# Nanobody mutations against an MBL fold metallo-hydrolase

The starting design is a 121-residue nanobody (VHH) that finds no settled way to sit on its target, an MBL fold metallo-hydrolase. All structures and binding effects here are computed, not measured at the bench.

Target: MTITFLGTGTSQGVPVIACDCAVCHSQDPKDQRLRTSILISTNEQNIVIDTGPDFRQQMLRENVQRLDAVVFTHEHKDHVAGMDDIRAFNFKQKEDMNVFATDRVQEAIKREFPYIFSENKYPGVPLVRLNTISNQPFDINGIEFTPIDVMHYKMPVYGFRIKDFSYITDCNYIPPKEKDKIRGTKVLVIDALRKEKHISHFNLEEAIALIKEMEVEQAYLIHISHLFGKYADEMPKLPDGIELAYDGLKLTI

Starting nanobody: QVQLVETGGGLVQPGGSLRLSCTASGFTFSHVGINWVRQAPGKGLEWLSSIRGSGMWTLYADSVKGRFTISRDNAKNTLYLQMNSLQPDDTAVYFCAKAVPREPLTVIAYWGQGTQVTVSS

Folding the sequences together gives this model.
């Protein structure tokens, strides 16, 4: 199973539009962060978690030739806004795209992209098959996903566990019962927005504390803001087994 | 149990090159930061380089930067140190050293037995 980090940045990305800070002017490619998303490649299948505003660019950068499913964590624009571009795969693959989302996320997608779900569709719109998920394990072509029900301030959102890999973004709180789904994971991806506290995301200190509590051997920090610092400056400071993700990073699991 | 076995040491002339290997067992190699450390005769331990579990991040001491290259092959559970432009003051026993998970990279859990490198005419 290969995990590709399609984007590792906040809703604003890095650089932030019109920002003069040193991080946003960094020439290090690892300080250029598209909106958070991952590609899971296993059993000759490609599954994307979240189609943010950079989805087209991310698919082109990684030269993705087929997409078998899309899974949504929640309905914020930085996670759904690029969904229209799945139509390229409809044309190439000559089939509907399987989308896995909660009822709440499906309703938000229908409001954002009403033309996709209209009875009188314009020719060439994306073709989507909605698959409803809940806080129960579900299967995508023989690949089991276990939802991890977490909080993004007052909004419940999903992380996912696939075998020994756990992915959680846009999270500031994990209920103790849901932490049991993370235990024994070999690799954890978790959000760490910045060093200062945030109402809807873990900060660095909170992310490290969770990683230590869960006894994770290898963890990657995602959803990084320009307020976190430069990759080159921050990596030496992280505990062993905890790394900043960056766009284009690939993990073999 | 955890084992770290260094090989590839030997005698080399000044200006020469040598590649050290460290074979690991007893833990998930790809998840753990590994260091190269050396001890010259009658001297203390000197940290040389670190590499994180992913292999995507490295750090070097100023004394070896530009001459030494750390790398890892996670499929073979093997750490490497490529040493170029060797000088007599590089003569030492070279160790690979496993970090303590979730602690600073320089907090060492386990050491190898070491391999001798001698740089002389």
């Amino acid at each position: 199973m290969t995990i590709t980090f399609l984007g590792t940045g906040t809703s604003q990305g890095v650089p932030v539009i019109a920002c003069d800070c040193a991080v946003c002017h960094s020439q290090d490619p690892k300080d250029q962060r598209l909106r958070t998303s991952i590609l899971i490649s296993t059993n000759e299948q490609n599954i994307v978690i979240d189609t943010g505003p950079d989805f087209r660019q991310q698919m082109l950068r990684e030269n993705v030739q087929r997409l078998d499913a899309v899974v949504f964590t929640h309905e914020h624009k930085d996670h759904v806004a690029g969904m229209d571009d799945i139509r390229a795969f409809n044309f190439k693959q000559k089939e509907d795209m399987n989308v896995f989302a909660t009822d709440r996320v499906q309703e938000a997608i229908k409001r954002e992209f009403p033309y996709i779900f209209s009875e009188n569709k314009y020719p060439g719109v994306p073709l989507v098959r909605l698959n409803t998920i809940s806080n129960q394990p579900f299967d995508i072509n023989g690949i089991e996903f276990t939802p991890i029900d977490v909080m993004h301030y007052k909004m419940p959102v999903y992380g996912f566990r696939i075998k020994d890999f756990s992915y959680i973004t846009d999270c500031n709180y994990i209920p103790p019962k849901e932490k049991d789904k993370i235990r024994g994971t070999k690799v954890l991806v978790i959000d760490a927005l910045r060093k200062e506290k945030h109402i809807s995301h873990f900060n660095l200190e909170e992310a490290i504390a969770l990683i230590k509590e869960m006894e994770v051997e290898q963890a990657y920090l995602i959803h990084i803001s320009h307020l976190f610092g430069k990759y080159a400056d921050e990596m030496p400071k992280l505990p062993d087994g905890i790394e900043l993700a960056y766009d284009g990073l690939k993990l073999t699991i | 149990q955890v084992q770290l076995v260094e090989t590839g040491g030997g005698l080399v002339q000044p200006g020469g090159s040598l590649r050290l290997s460290c074979t690991a067992s007893g833990f998930t190699f790809s998840h753990v930061g590994i260091n190269w450390v050396r001890q010259a005769p009658g001297k203390g331990l000197e940290w040389l380089s670190s590499i994180r579990g992913s292999g995507m991040w490295t750090l070097y001491a100023d004394s070896v930067k530009g001459r030494f290259t750390i790398s890892r092959d996670n499929a073979k559970n093997t750490l490497y140190l490529q040493m170029n432009s060797l000088q007599p003051d590089d003569t030492a026993v070279y160790f690979c050293a496993k970090a303590v998970p979730r602690e600073p990279l320089t907090v060492i859990a386990y050491w190898g037995q070491g391999t001798q490198v001698t740089v002389s005419s």

Numbering is sequential along each chain rather than by an antibody scheme. Each round mutates the best design so far, the baseline, and is compared with it.

## Round 1: Arg102→Thr

Checked in silico, Arg102→Thr looks like a downgrade. This CDR3 mutation trades a long, positive side chain for a short, neutral one. Neither version docks reliably, so contacts cannot explain the loss, and Arg102 stays.

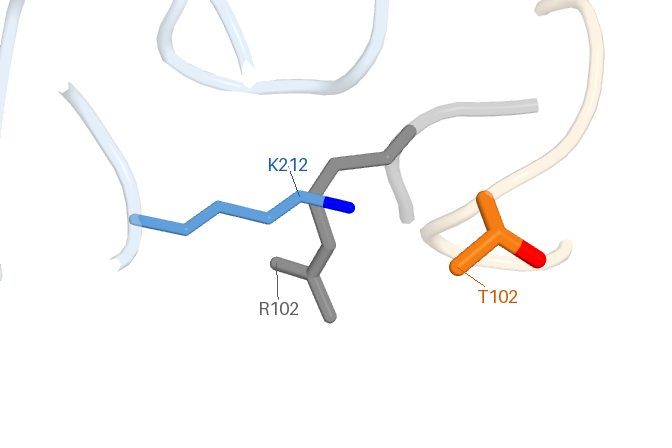
Arg102→Thr near target Lys212, with the old binder overlaid on the new pose; the old side chain is gray, the new one orange and the target's residues blue. The close-ups each come from a single predicted structure, whose polar contacts are dashed; the text follows the consensus of the predictions, so the two can differ.

## Round 2: Arg52→Trp

With Arg52→Trp in CDR2, predicted binding appears diminished. A bulky aromatic ring replaces a flexible, charged hydrogen-bond donor, but the pose remains too uncertain to say which property matters. The baseline keeps Arg52.

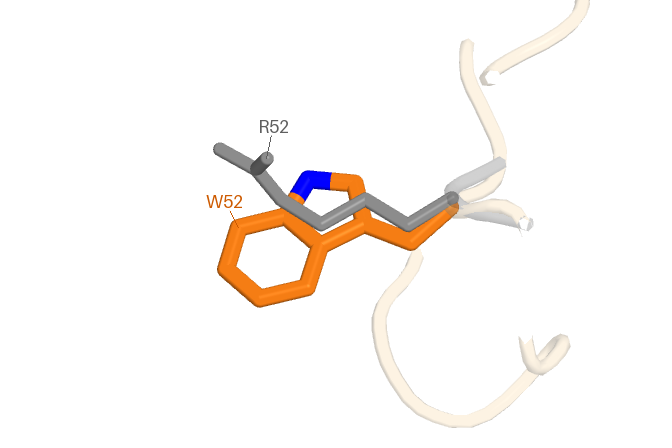
Arg52→Trp, with the old binder overlaid on the new pose and no target residue near enough to draw.

## Round 3: Arg52→Gly

The Arg52→Gly variant loses predicted affinity. Removing the side chain also leaves the nanobody without a dependable placement, so there are no contacts to interpret. The starting design remains the baseline.

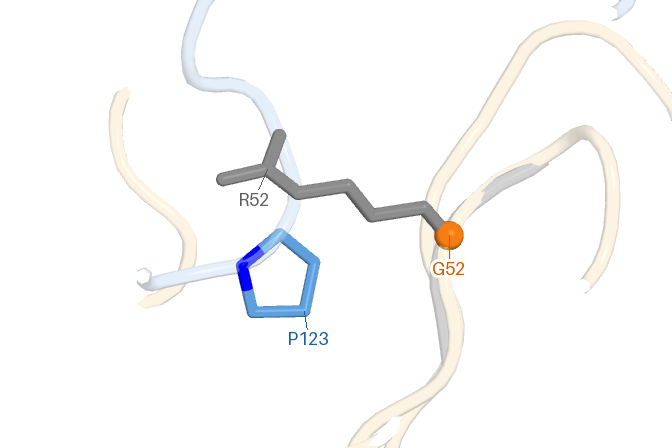
Arg52→Gly near target Pro123, with the old binder overlaid on the new pose.

## Round 4: His31→Trp

His31→Trp is a large computed improvement on the baseline. The nanobody now takes a defined pose, with Trp31 in CDR1 lying against target Lys186, Val187, Glu217 and Gln218, where loops meet strands.

The broad indole probably covers the valine and the carbon-rich stems of its polar neighbors better than histidine can. Even a charged patch can offer useful nonpolar surface. Trp31 is carried forward.

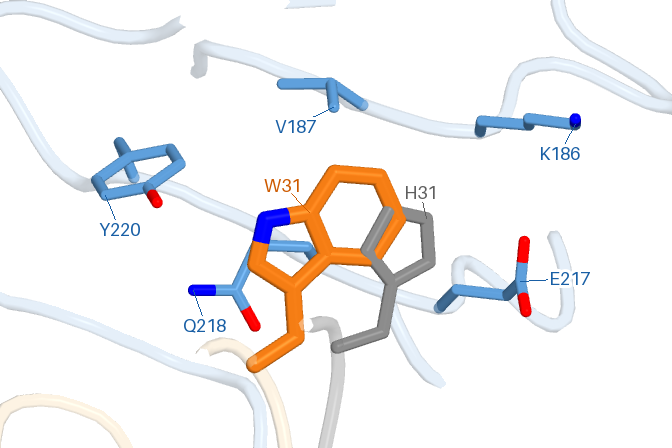
His31→Trp with target Lys186, Val187, Glu217, Gln218 and Tyr220.

## Round 5: Gly33→Lys

Under Gly33→Lys, the interface is expected to become much weaker. Gly33 in CDR1 makes a backbone hydrogen bond to target Asp240, whereas the lysine variant has no reliable pose. Such a close backbone approach likely leaves little room for a long side chain, and glycine stays.

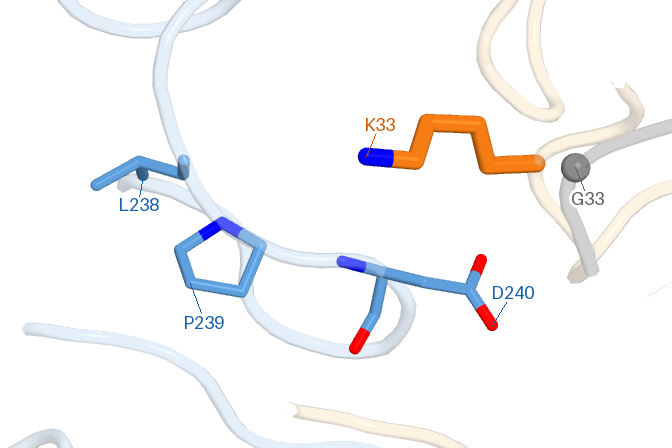
Gly33→Lys with target Leu238, Pro239 and Asp240.

## Round 6: Glu103→Asp

Glu103→Asp in CDR3 strongly disfavors modelled binding. Glu103 forms a salt bridge with target Lys212 and a main-chain hydrogen bond with the backbone of target Asp240. With aspartate, the docking becomes uncertain. The charge is the same, so the shorter reach or different backbone preferences may be responsible. Glu103 is retained.

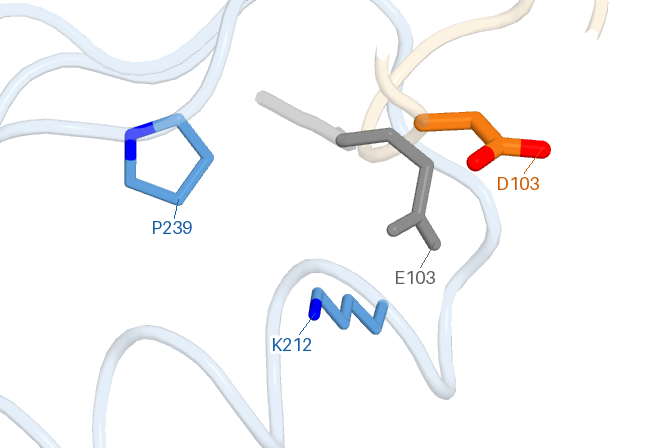
Glu103→Asp with target Lys212 and Pro239.

## Round 7: Trp57→Phe

In silico, Trp57→Phe looks like an upgrade. Both rings at this CDR2 position rest on the same helical patch of the target: Tyr231, Ala232, Met235 and Pro236. Next door, binder Met56 gains contact with target Lys30.

The smaller ring may cover this largely hydrophobic patch well enough while letting the loop settle more closely. Phe57 joins the baseline.

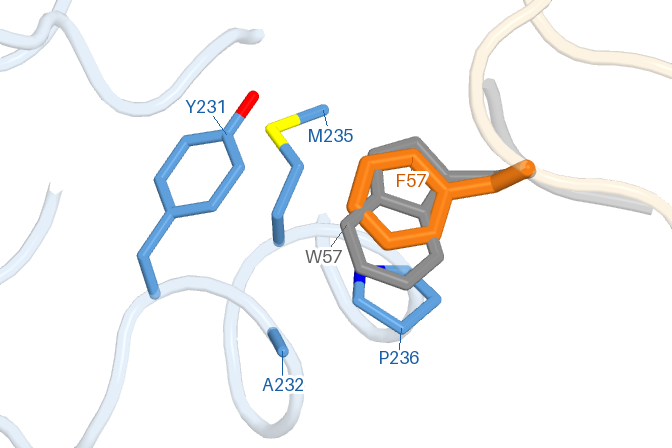
Trp57→Phe with target Tyr231, Ala232, Met235 and Pro236.

## Round 8: Leu105→Ile

With Leu105→Ile, predicted binding appears enhanced. This CDR3 residue only grazes target Asp240 in either form, so direct contacts do not explain the gain. Branching nearer the backbone might help shape the loop. Ile105 is kept.

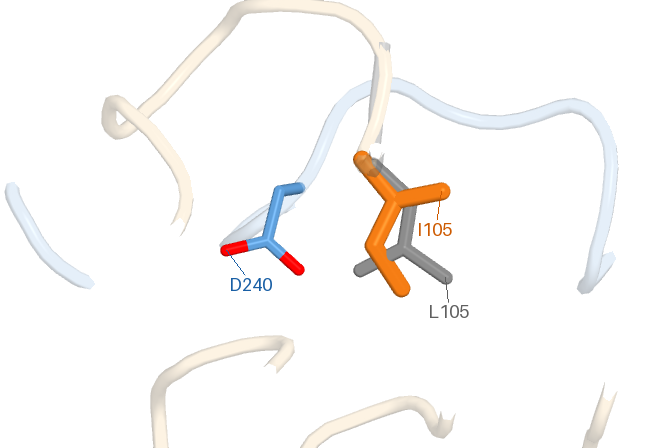
Leu105→Ile with target Asp240.

## Round 9: Trp31→Phe + Arg52→Lys

The Trp31→Phe + Arg52→Lys variant loses a great deal of predicted affinity. Phe31 makes no lasting contact where Trp31 covers the patch around target Val187.

In the baseline, Arg52 leans on target Met235, hydrogen-bonds to the backbone of Leu238, Pro239 and Ile242, and forms a salt bridge with Glu243. Lys52 keeps only the Leu238 bond and shifts its packing to target Pro236. Binder Met56 also loses target Lys30.

Both swaps look conservative, but phenylalanine offers less surface, and lysine lacks arginine's spread of donors. The cost cannot be divided between them, and neither is kept.

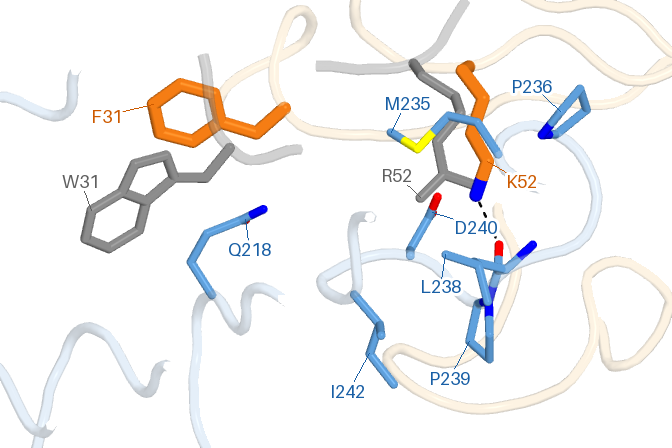
Trp31→Phe + Arg52→Lys with target Gln218, Met235, Pro236, Leu238, Pro239, Asp240 and Ile242.

## Round 10: Phe57→Tyr + Glu103→Met

Phe57→Tyr + Glu103→Met is a large computed regression from the baseline, with no trustworthy pose. Beforehand, Phe57 sits on the helical patch and Glu103 bonds backbone to backbone with target Asp240, though its earlier salt bridge is no longer seen.

Tyrosine's hydroxyl could be awkward on a nonpolar surface, and methionine removes a charge and could disturb CDR3. Either or both may be responsible, and the pair is dropped.

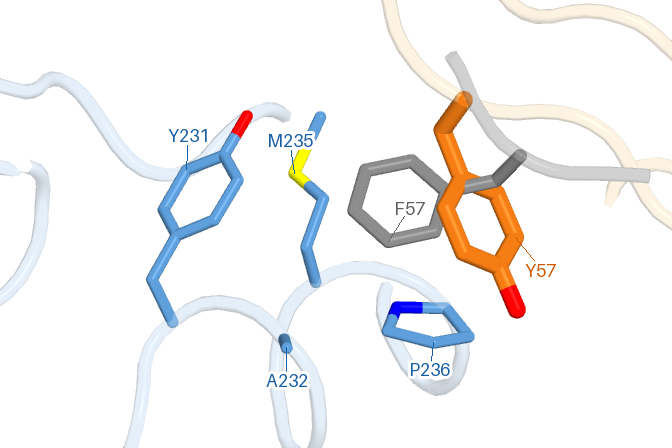
Phe57→Tyr with target Tyr231, Ala232, Met235 and Pro236.

## Round 11: Gly33→Ile + Arg52→Glu

Under Gly33→Ile + Arg52→Glu, the interface is predicted to become far weaker, and the docking is again unresolved. Isoleucine adds bulk where the binder backbone meets target Asp240. Glutamate cannot donate arginine's hydrogen bonds, and it would put a negative charge beside target Glu243. Both are plausible causes that this round cannot separate. The baseline stands.

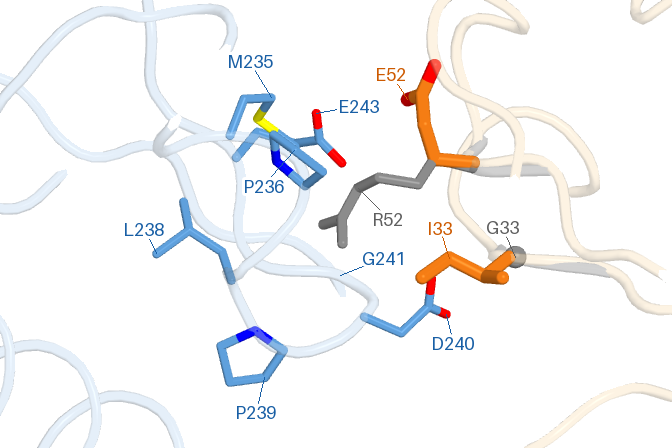
Gly33→Ile + Arg52→Glu overlaid on the earlier design's pose, with target Met235, Pro236, Leu238 through Gly241, and Glu243.

## Round 12: Val32→Ser + Val100→Glu

Together, Val32→Ser + Val100→Glu favor modelled binding. Position 32 in CDR1 and position 100 in CDR3 only brush target Asp240, before and after, so the contacts offer no clear reason. Polar side chains may suit these spots better than valines, or alter how the loops lie. Both are carried forward, with neither credited alone.

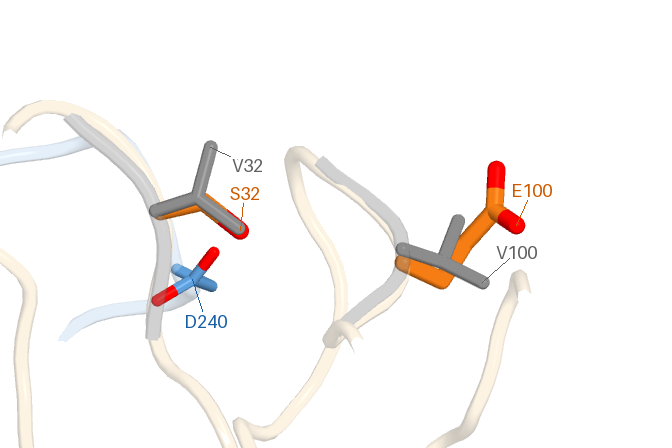
Val32→Ser + Val100→Glu with target Asp240.

## Round 13: Arg52→His

Checked computationally, Arg52→His looks like a major downgrade. His52 merely rests against target Glu243, without arginine's salt bridge, backbone hydrogen bonds or contact with target Met235. Histidine is shorter and mostly uncharged at neutral pH, which probably prevents it from tying into this loop. Arg52 stays.

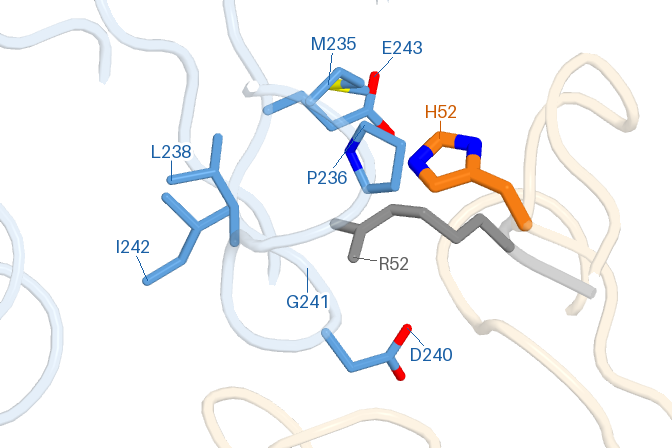
Arg52→His with target Met235, Pro236, Leu238 and Asp240 through Glu243.

## Round 14: Trp31→Asn

With Trp31→Asn, predicted binding appears sharply diminished. Asn31 still reaches target Gln218 but gives up Lys186, Val187 and Glu217. Together with histidine's poor showing and phenylalanine's lost contacts, this suggests that the patch needs a broad ring system. Trp31 remains.

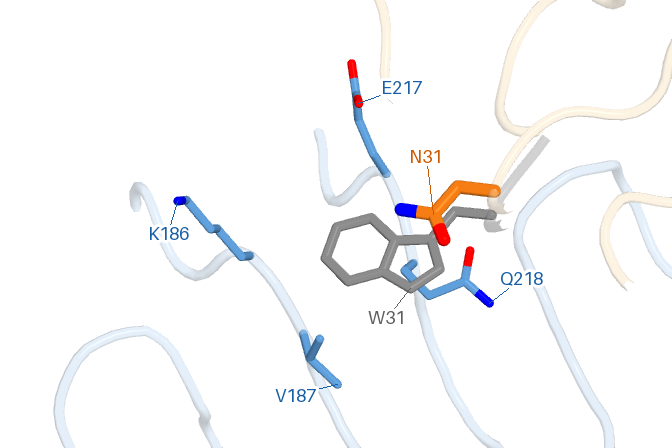
Trp31→Asn with target Lys186, Val187, Glu217 and Gln218.

## Round 15: Ser32→Ala

The Ser32→Ala variant keeps about the same predicted affinity. Either residue makes only marginal contact with target Asp240, so the serine hydroxyl seems to contribute little. With no clear gain, the baseline retains Ser32.

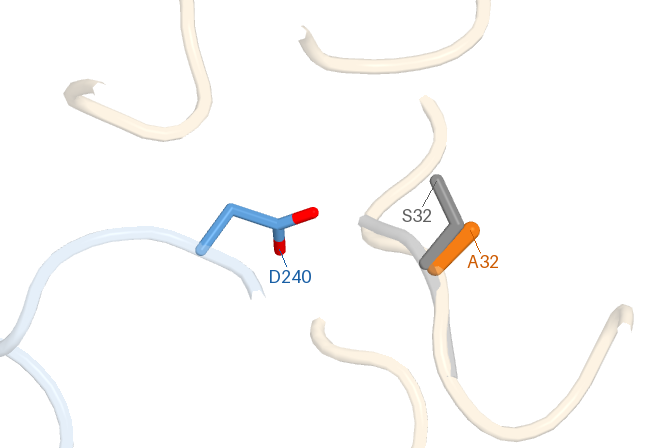
Ser32→Ala with target Asp240.

## Round 16: Arg52→Asn

Arg52→Asn is a steep computed regression from the baseline, and the nanobody loses its defined placement. Asparagine can donate hydrogen bonds, but it is neutral and probably too short to span the target's loop backbone and Glu243 as arginine does. Arg52 is kept.

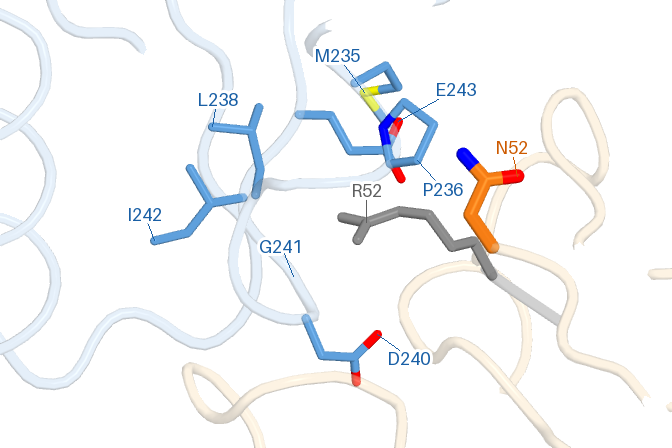
Arg52→Asn with target Met235, Pro236, Leu238 and Asp240 through Glu243.

## The resulting design

The best design is the one from round 12, carrying His31→Trp + Val32→Ser + Trp57→Phe + Val100→Glu + Leu105→Ile. It is predicted to bind far better than the start, with a confidently modelled interface.

Final nanobody: QVQLVETGGGLVQPGGSLRLSCTASGFTFSWSGINWVRQAPGKGLEWLSSIRGSGMFTLYADSVKGRFTISRDNAKNTLYLQMNSLQPDDTAVYFCAKAEPREPITVIAYWGQGTQVTVSS

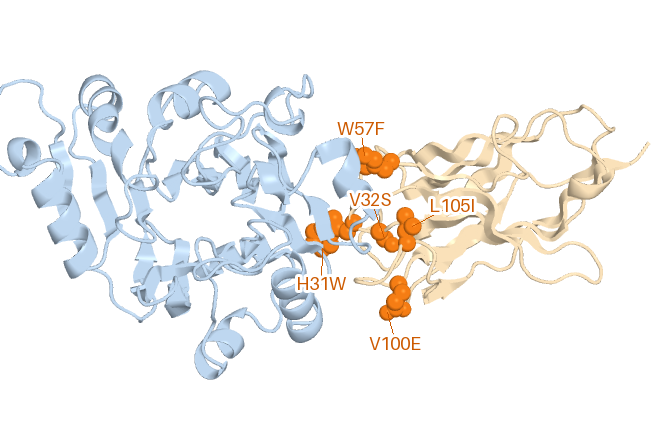
The whole final complex, with the target pale blue, the binder pale orange and the side chains that differ from the start as orange spheres.

## What this target wants

The predictions favor a binder that gathers its CDRs around the target loop from Leu238 to Gly241. Binder Gly33, Arg102 and Glu103 hydrogen-bond to target Asp240 through their backbones, and binder Ala99 sits against it. Arg102 also lies along target Ile211, Lys212 and Glu215 and bonds to the backbone of Val216.

The clearest side-chain preferences are tryptophan at binder position 31, for broad packing, and arginine at 52, for reach, positive charge and hydrogen bonding. Phenylalanine is favored over tryptophan at 57 on the helical patch, with neighboring Met56 reaching target Lys30. Among the lightly contacting positions, the models favor isoleucine at 105, and serine or alanine at 32 alongside glutamate at 100.

The predictions argue against adding bulk at 33, shrinking Trp31, replacing Arg52, or shortening Arg102 or Glu103. Keeping the charge is no guarantee here, since even glutamate to aspartate at 103 carries a large predicted cost.